# Binder design against a Micromonosporaceae PIN domain protein

The target is a PIN domain-containing protein from Micromonosporaceae.

Target sequence: MSAPGSAGKTVLVFDTSAVLAWLLQEVNRWKRIDNVLKHPDVEAVLPAAAVAEVLYGAPMRGNTATRDELLVSMAAHLRVEPVTAEDGAWAGDRILESHRNPVVWPPEKKRKNSTLALGDGLVLAVAHRLRAPAVTFDAAWAKFRTMEFRLFNPYDVPNT

Starting minibinder: RKKTALERHGTPAAYFAHKDRLYGPNATLQSERDEEYYDRADDGDAADLDDDDLVLTDEQDEERARRR

In silico complex, binder last:
Amino acid sequence: MSAPGSAGKTVLVFDTSAVLAWLLQEVNRWKRIDNVLKHPDVEAVLPAAAVAEVLYGAPMRGNTATRDELLVSMAAHLRVEPVTAEDGAWAGDRILESHRNPVVWPPEKKRKNSTLALGDGLVLAVAHRLRAPAVTFDAAWAKFRTMEFRLFNPYDVPNT
Amino acid sequence: RKKTALERHGTPAAYFAHKDRLYGPNATLQSERDEEYYDRADDGDAADLDDDDLVLTDEQDEERARRR
């Protein structure tokens, strides 16, 4: 049941790379995320699996905020969405598919084949369940053409 | 300076509506467009890039399609 007057905001599901870029102020990246998070027509969602990855990923990359400060910052800007058993099942299927059909990079890129990590699969499962586009800086996600998700491309957002 | 797609269209909903009009329901062409944006960001020095360097024209989209 939807309430009358509920805004037709667009739900966007953010992955760990997007939130880390924002928190660590990565050049050419963080302002784009900040502008999306503050956009009045966006409802920003963060899967609980990505919360875990941010909590250890940020300090490992030199962020000095405490665990509690990180949690407050995420909750102030994104709605944390639980991960369900259904999400796990979907993620398992897609991760397996990514190992059977990995992203193969052109030789000049000198990159190993890319597959979906567990966290990637769980984030995409939440995006799929919510019928919401995902926001990521992981270029490999753009190459998984047969998987059931859309991208909201962060490079389509101003970096000002 | 070219505006980014979100600036031109104003909302995420309009952004997606425009992509669907431009590329039709063809998920492959939309994925290839997104790949180009990631590739350009990866290839450039992030400090030297601006939004104009990341926005593709219709001619650039066609040339990318020919290379595939």

All structures and binding effects described here are computed predictions, not measurements.

## 1. What do G10Y and L49D do?

Both mutations fall in binder loops. Gly10 hydrogen-bonds through its backbone to target His39, and Leu49 grazes target Asn28. The variant ranks far worse than the starting design, which remains the reference, meaning the best design so far. No reliable bound structure emerges. Tyrosine may not fit where glycine approaches the target so closely, though L49D could also contribute.

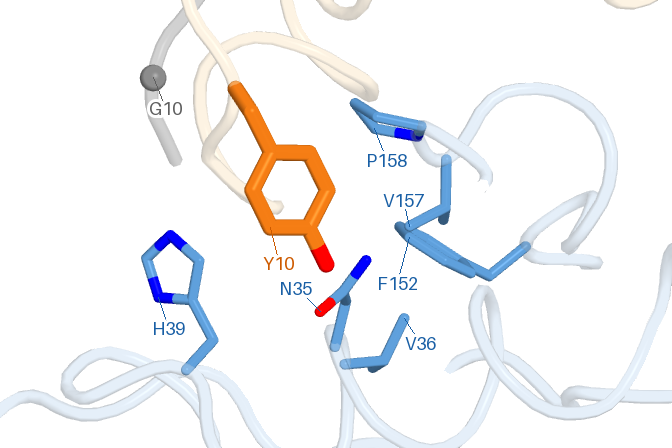
G10Y near target His39, Phe152 and Val157, with the old residue gray, the new side chain orange and target residues blue. These views use one predicted model apiece and draw its polar contacts as dashes; a bond that most other predictions lack is treated as absent in the text.

## 2. How do Y15L, D34N and A46E fare?

Binder Tyr15, in helix 2, lies against target Phe152 and Asp156, hydrogen-bonding to Asp156 and the Asn153 backbone. Binder Asp34, in helix 3, also bonds to Asn153, while loop residue Ala46 brushes target Asn28. The calculation strongly disfavors this set and cannot place the binder with confidence. Leucine lacks tyrosine's ring and hydroxyl, a plausible cause that this trial does not isolate.

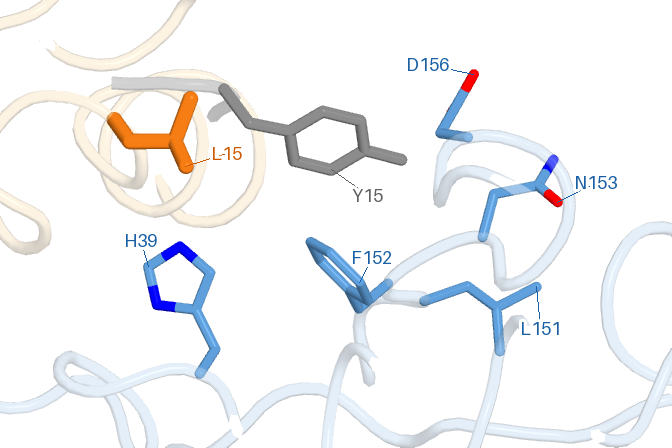
Y15L laid onto the reference pose, beside target Phe152, Asn153 and Asp156.

## 3. What follows from T4N, D34E and A41I?

Binder loop residue Thr4 rests along target Asp156, Val157 and Pro158 and hydrogen-bonds to the Asp156 backbone. In helix 3, Asp34 bonds to target Asn153 and Ala41 touches target Tyr155. By the score, the variant is far inferior. Its binding mode is uncertain, so contacts offer no explanation, though larger side chains might crowd these sites.

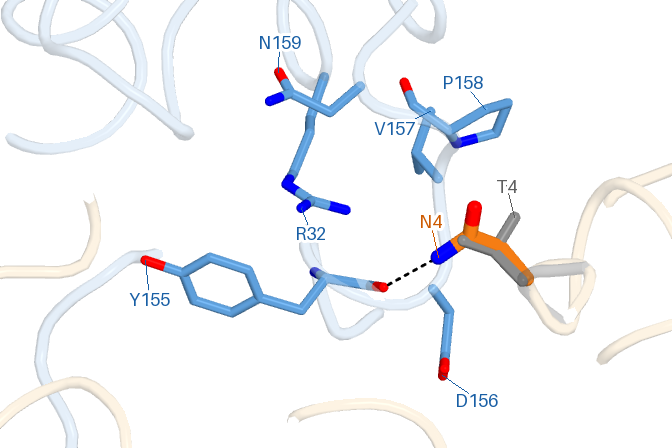
T4N beside target Asp156, Val157 and Pro158.

## 4. How do A5K, L6W and E32R compare with the reference?

In binder helix 1, Ala5 and Leu6 form backbone-to-backbone hydrogen bonds with target Asp156, and Leu6 nestles against target His39, Phe152 and Val157. Glu32, in helix 3, just reaches target Arg145. The combination ranks worse and is dropped.

Trp6 adds target Val42 and Pro158 to its contacts, but Lys5 loses its backbone bond and Arg32 has no steady partner. Binder Gly10 also loses its bond to His39, and binder Pro12 leaves Phe152. The bulky indole may gain its contacts by displacing its neighbors.

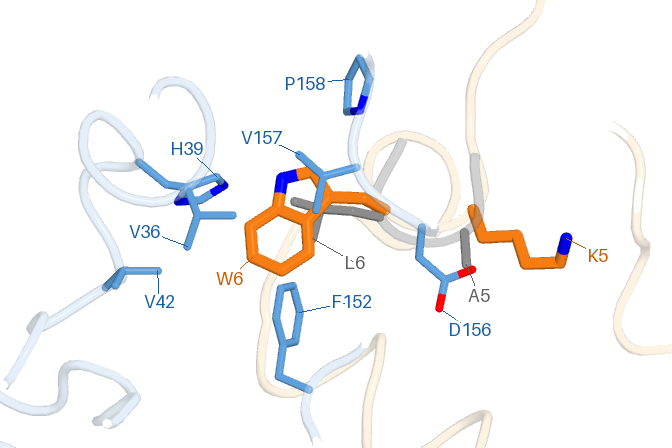
L6W and A5K among target His39, Val42, Phe152 and Asp156.

## 5. What is the effect of A5S with D34Y?

Binder Ala5 bonds to the target Asp156 backbone. Binder Asp34 bonds to target Asn153 but sits near the like charge of Asp156. The pair is predicted to be deleterious. The binder shifts, Ser5 lacks the backbone bond, and Tyr34 only skims target Ala142 and Leu151. Relieving the repulsion apparently does not repay the lost hydrogen bonds.

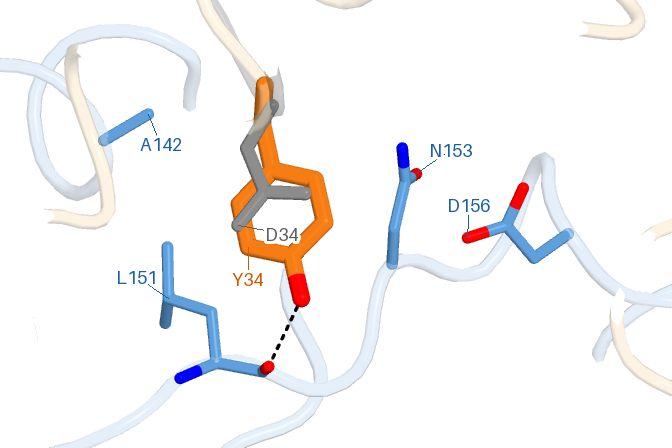
D34Y with target Ala142, Leu151, Asn153 and Asp156.

## 6. What happens with E35A and Y37T?

In binder helix 3, Glu35 touches target Ala142 and forms salt bridges with target Lys143 and Arg145, while Tyr37 leans on target Tyr155. The calculation favors the variant, which becomes the reference.

Ala35 still touches Lys143, and binder Asp39 takes over the salt bridge to it. Thr37 hydrogen-bonds to target Asn153, against which binder Asp34 now also packs. Exposed salt bridges often contribute little, so Glu35 may be dispensable when another acid can serve, but neither mutation is tested alone.

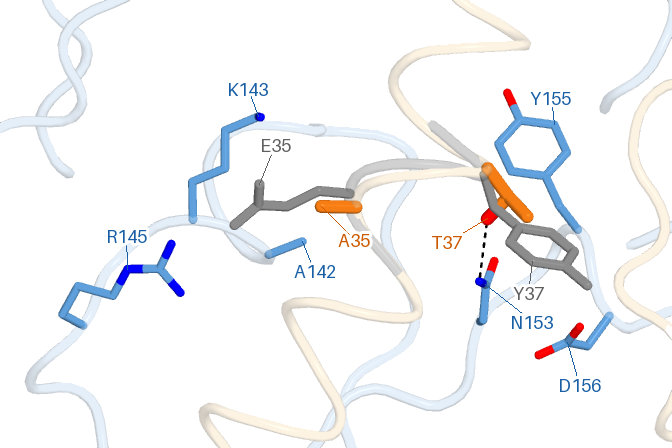
E35A and Y37T facing target Lys143, Arg145, Asn153 and Tyr155.

## 7. Where do A27S, E32R and T37Y lead?

Binder loop residue Ala27 grazes target Phe149 and Arg150, and Glu32 grazes target Ala142 and Arg145. Thr37, which reverts here to tyrosine, bonds to target Asn153. This design is superior by the score and becomes the reference, carrying A27S, E32R and E35A forward.

Tyr37 now lies against target Asp156, while Ser27 and Arg32 make no lasting target contact. Binder Lys19 gains a hydrogen bond to the target Leu151 backbone, and binder Asp34 and Tyr38 gain packing against Leu151 and Asn153, respectively. Binder Gln30 loses its bond to Arg150, and binder Asp51 its salt bridge to the target's own Arg32. The benefit may be indirect, arising from how the helices settle.

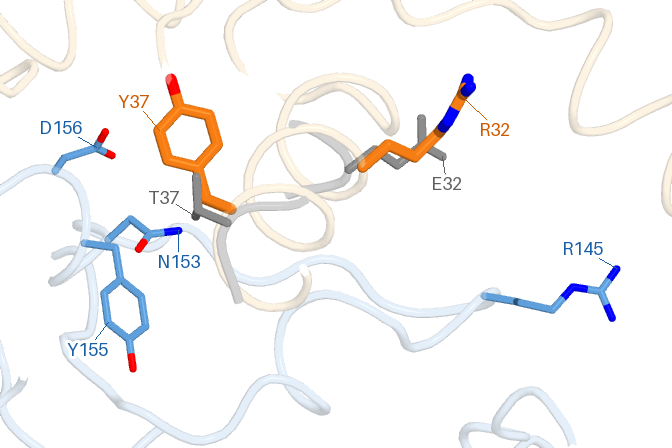
T37Y and E32R near target Arg145, Asn153, Tyr155 and Asp156.

## 8. How does the design respond to P12Y and F16E?

In binder helix 2, Pro12 sits against target Thr10, Val42 and Phe152, and Phe16 covers target Pro133, Arg150, Leu151 and Phe152. The pair ranks far worse, with no dependable model of the complex. Glutamate would put a charge on a largely nonpolar patch, and tyrosine may be too large for proline's niche.

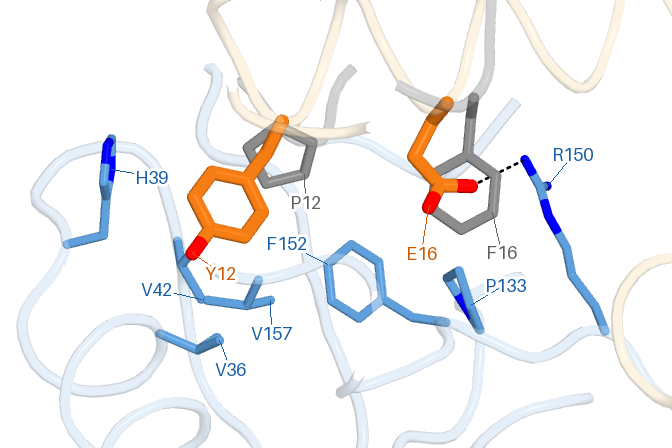
P12Y and F16E near target Val42, Pro133, Arg150 and Phe152.

## 9. What comes of P25K, A35G and A41E?

Binder Pro25, in a loop, has no steady target partner. Ala35 touches target Lys143, and Ala41 touches target Tyr155. These mutations are predicted to be strongly deleterious.

The binder shifts, with Glu41 forming a salt bridge to target Arg111, Lys25 brushing target Met1 and Gly35 out of contact. The hydrogen bonds of binder Ala5 and Lys19 disappear. The new charge pair may pull the binder out of register, and glycine may weaken helix 3.

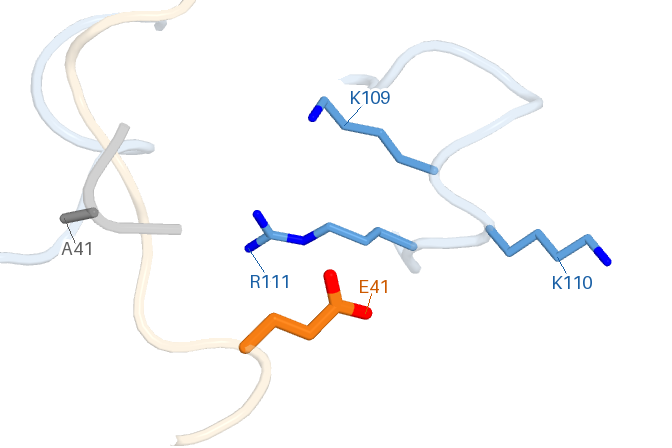
A41E near target Lys109, Lys110 and Arg111, with the old binder laid onto the new pose.

## 10. How do Q30P, A35E and R64L rank?

In binder helix 3, Gln30 lightly contacts target Arg150 and Ala35 meets target Lys143. Arg64, in helix 4, makes no steady target contact. The variant is heavily disfavored by the calculation.

Glu35 regains its Lys143 salt bridge, Pro30 meets target Arg145, and Leu64 stays unengaged. However, binder Ala5 loses its backbone bond, and binder Pro12 and Asp34 leave target Phe152 and Leu151, respectively. Proline may distort helix 3, so the loss cannot be assigned to the returning glutamate alone.

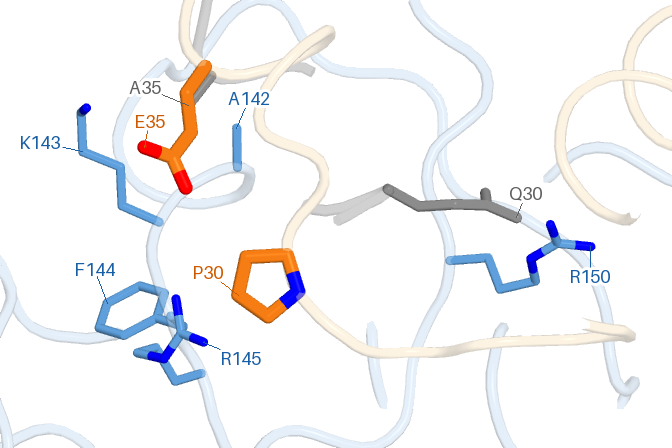
A35E and Q30P beside target Ala142, Lys143, Arg145 and Arg150.

## 11. What do R33I, Y37F and A41M change?

Along binder helix 3, Arg33 forms a salt bridge with target Asp156, Tyr37 rests on that same residue, and Ala41 meets target Tyr155. The result is markedly inferior by the score. Phe37 and Met41 both contact Tyr155 in a shifted pose, but Ile33 has no partner and binder Lys19 loses its bond to target Leu151. Nonpolar packing here seems a poor substitute for the polar interactions given up.

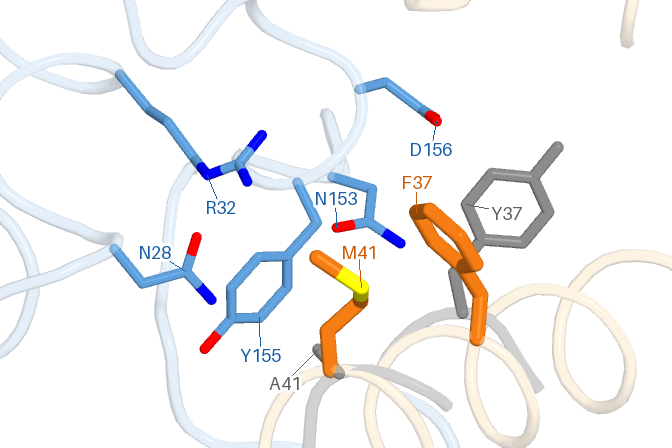
Y37F and A41M around target Asn153, Tyr155 and Asp156.

## 12. What about T4L with F16M?

Binder Thr4 hydrogen-bonds to the target Asp156 backbone, and binder Phe16 covers the patch around target Pro133 and Phe152. This pair ranks much worse. Both new side chains keep the old packing partners, and binder Pro12 gains contact with target His39, but the position 4 hydrogen bond is gone. The contacts only partly explain so large a drop. Flexible methionine may also fill the patch less well than a rigid ring.

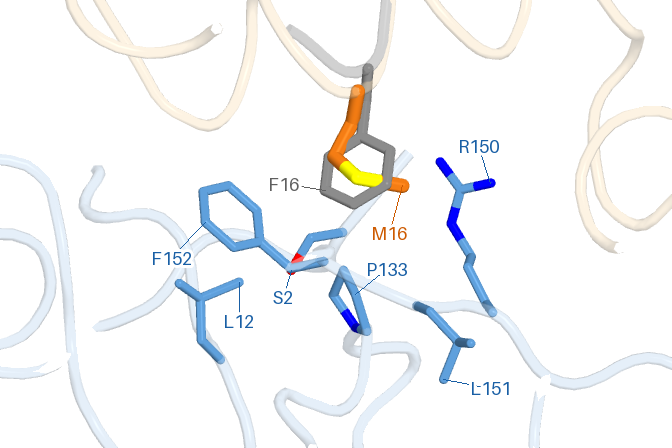
F16M against target Pro133, Arg150, Leu151 and Phe152.

## 13. How do E7S and Y15R perform?

Binder Glu7, in helix 1, touches target Pro158, while Tyr15 links target Phe152, Asn153 and Asp156. The calculation disfavors the pair by a wide margin and finds no trustworthy pose. Arginine could in principle pair with Asp156, but it probably cannot reproduce tyrosine's combination of ring packing and hydrogen bonding.

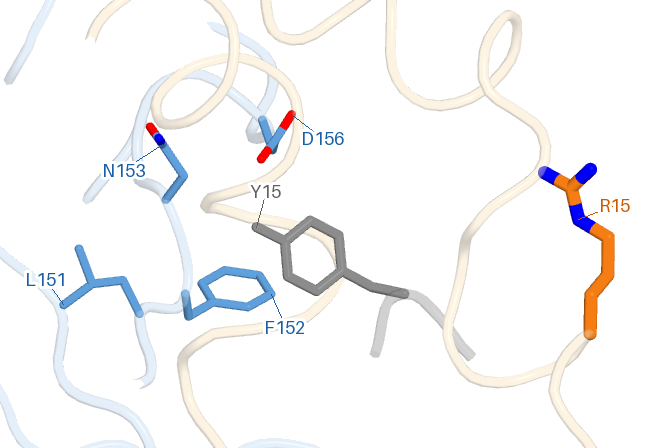
Y15R overlaid on the reference pose, near target Leu151, Phe152, Asn153 and Asp156.

## 14. What results from T11K, Y15I and R33P?

Binder loop residue Thr11 touches target Asp41, and binder Tyr15 and Arg33 both engage target Asp156. The set is predicted to be highly deleterious, and the binder's placement is unresolved. Isoleucine and proline offer Asp156 no polar side chain, and proline may also disrupt helix 3.

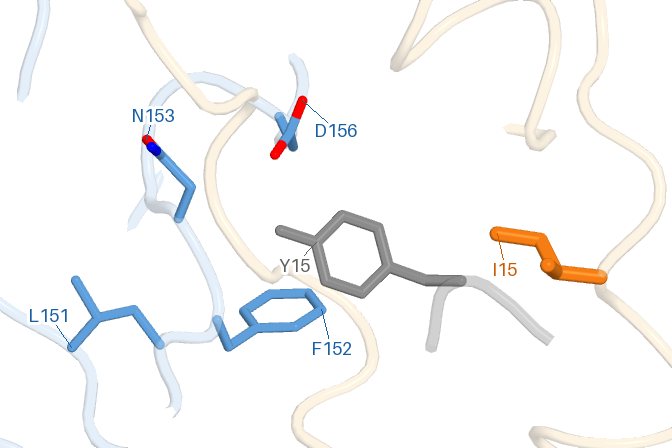
Y15I superimposed on the reference pose, with target Phe152, Asn153 and Asp156.

## 15. What does pairing S31D with Y38N do?

In binder helix 3, Ser31 skims target Ala142 and Glu148. Tyr38 hydrogen-bonds to the target Thr136 backbone and lies among target Phe137, Ala139, Ala142, Asn153, Pro154 and Tyr155. By the score, this variant is greatly inferior.

Asn38 only brushes Asn153 and Tyr155, and Asp31 makes merely glancing contacts. The binder moves, and its Ala5 and Tyr15 lose their bonds to the target backbone. Asparagine is probably too small to fill the tyrosine's site.

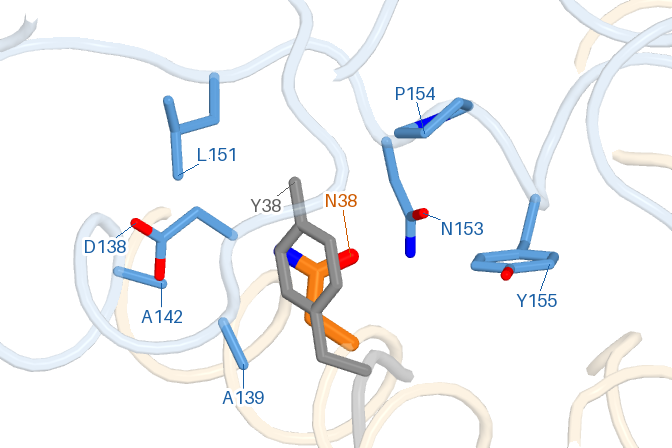
Y38N among target Ala139, Ala142, Asn153, Pro154 and Tyr155.

## 16. How do Y15R, R33H and Y37S act together?

Binder Tyr15, Arg33 and Tyr37 converge on target Asp156 through hydrogen bonding, a salt bridge and packing, respectively. The variant ranks far worse, and no bound arrangement is convincing. Replacing all three likely dismantles the surroundings of Asp156, although their separate contributions are unknown.

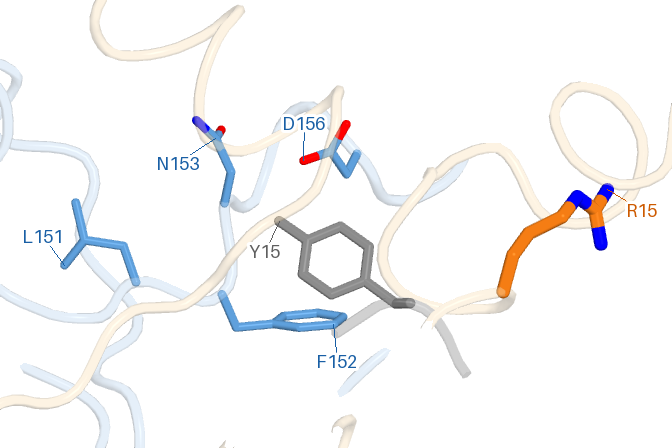
Y15R placed on the reference pose, beside target Leu151, Phe152, Asn153 and Asp156.

## What does this target want from a binder?

The best design comes from trial 7. It carries A27S, E32R and E35A, ranks far better than the start, and has a confidently predicted interface.

Final sequence: RKKTALERHGTPAAYFAHKDRLYGPNSTLQSRRDAEYYDRADDGDAADLDDDDLVLTDEQDEERARRR

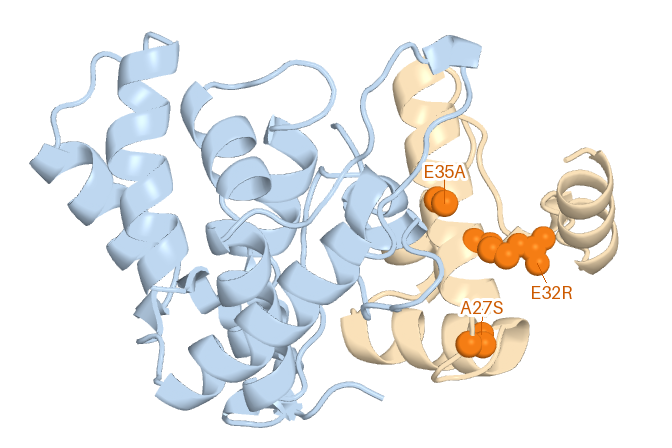
The final complex, with the target pale blue, the binder pale orange and side chains that differ from the start as orange spheres.

Every trial combines mutations, so individual roles are inferred. The predictions favor a binder that surrounds the target stretch from Arg150 to Pro158 and anchors itself with aromatic side chains. Binder Tyr15 and Tyr38 each supply a ring for packing and a hydroxyl for hydrogen bonding, and Phe16 covers the patch by target Pro133 and Phe152.

Around target Asp156, they favor hydrogen bonds from binder Thr4 and the backbones of Ala5 and Leu6, plus the positive charge of Arg33. Nearby, binder Asp34 bonds to target Asn153, and Lys19 to the target Leu151 backbone. Compact residues suit binder positions 5, 10, 12 and 41, and alanine serves at 35, with Asp39 pairing with target Lys143.

The predictions disfavor variants that replace the aromatic anchors, enlarge the compact residues, or put proline or glycine into helix 3. They also disfavor extra packing or a new salt bridge when it comes at the cost of the binder's Ala5 backbone bond or the contact of its Pro12 with target Phe152.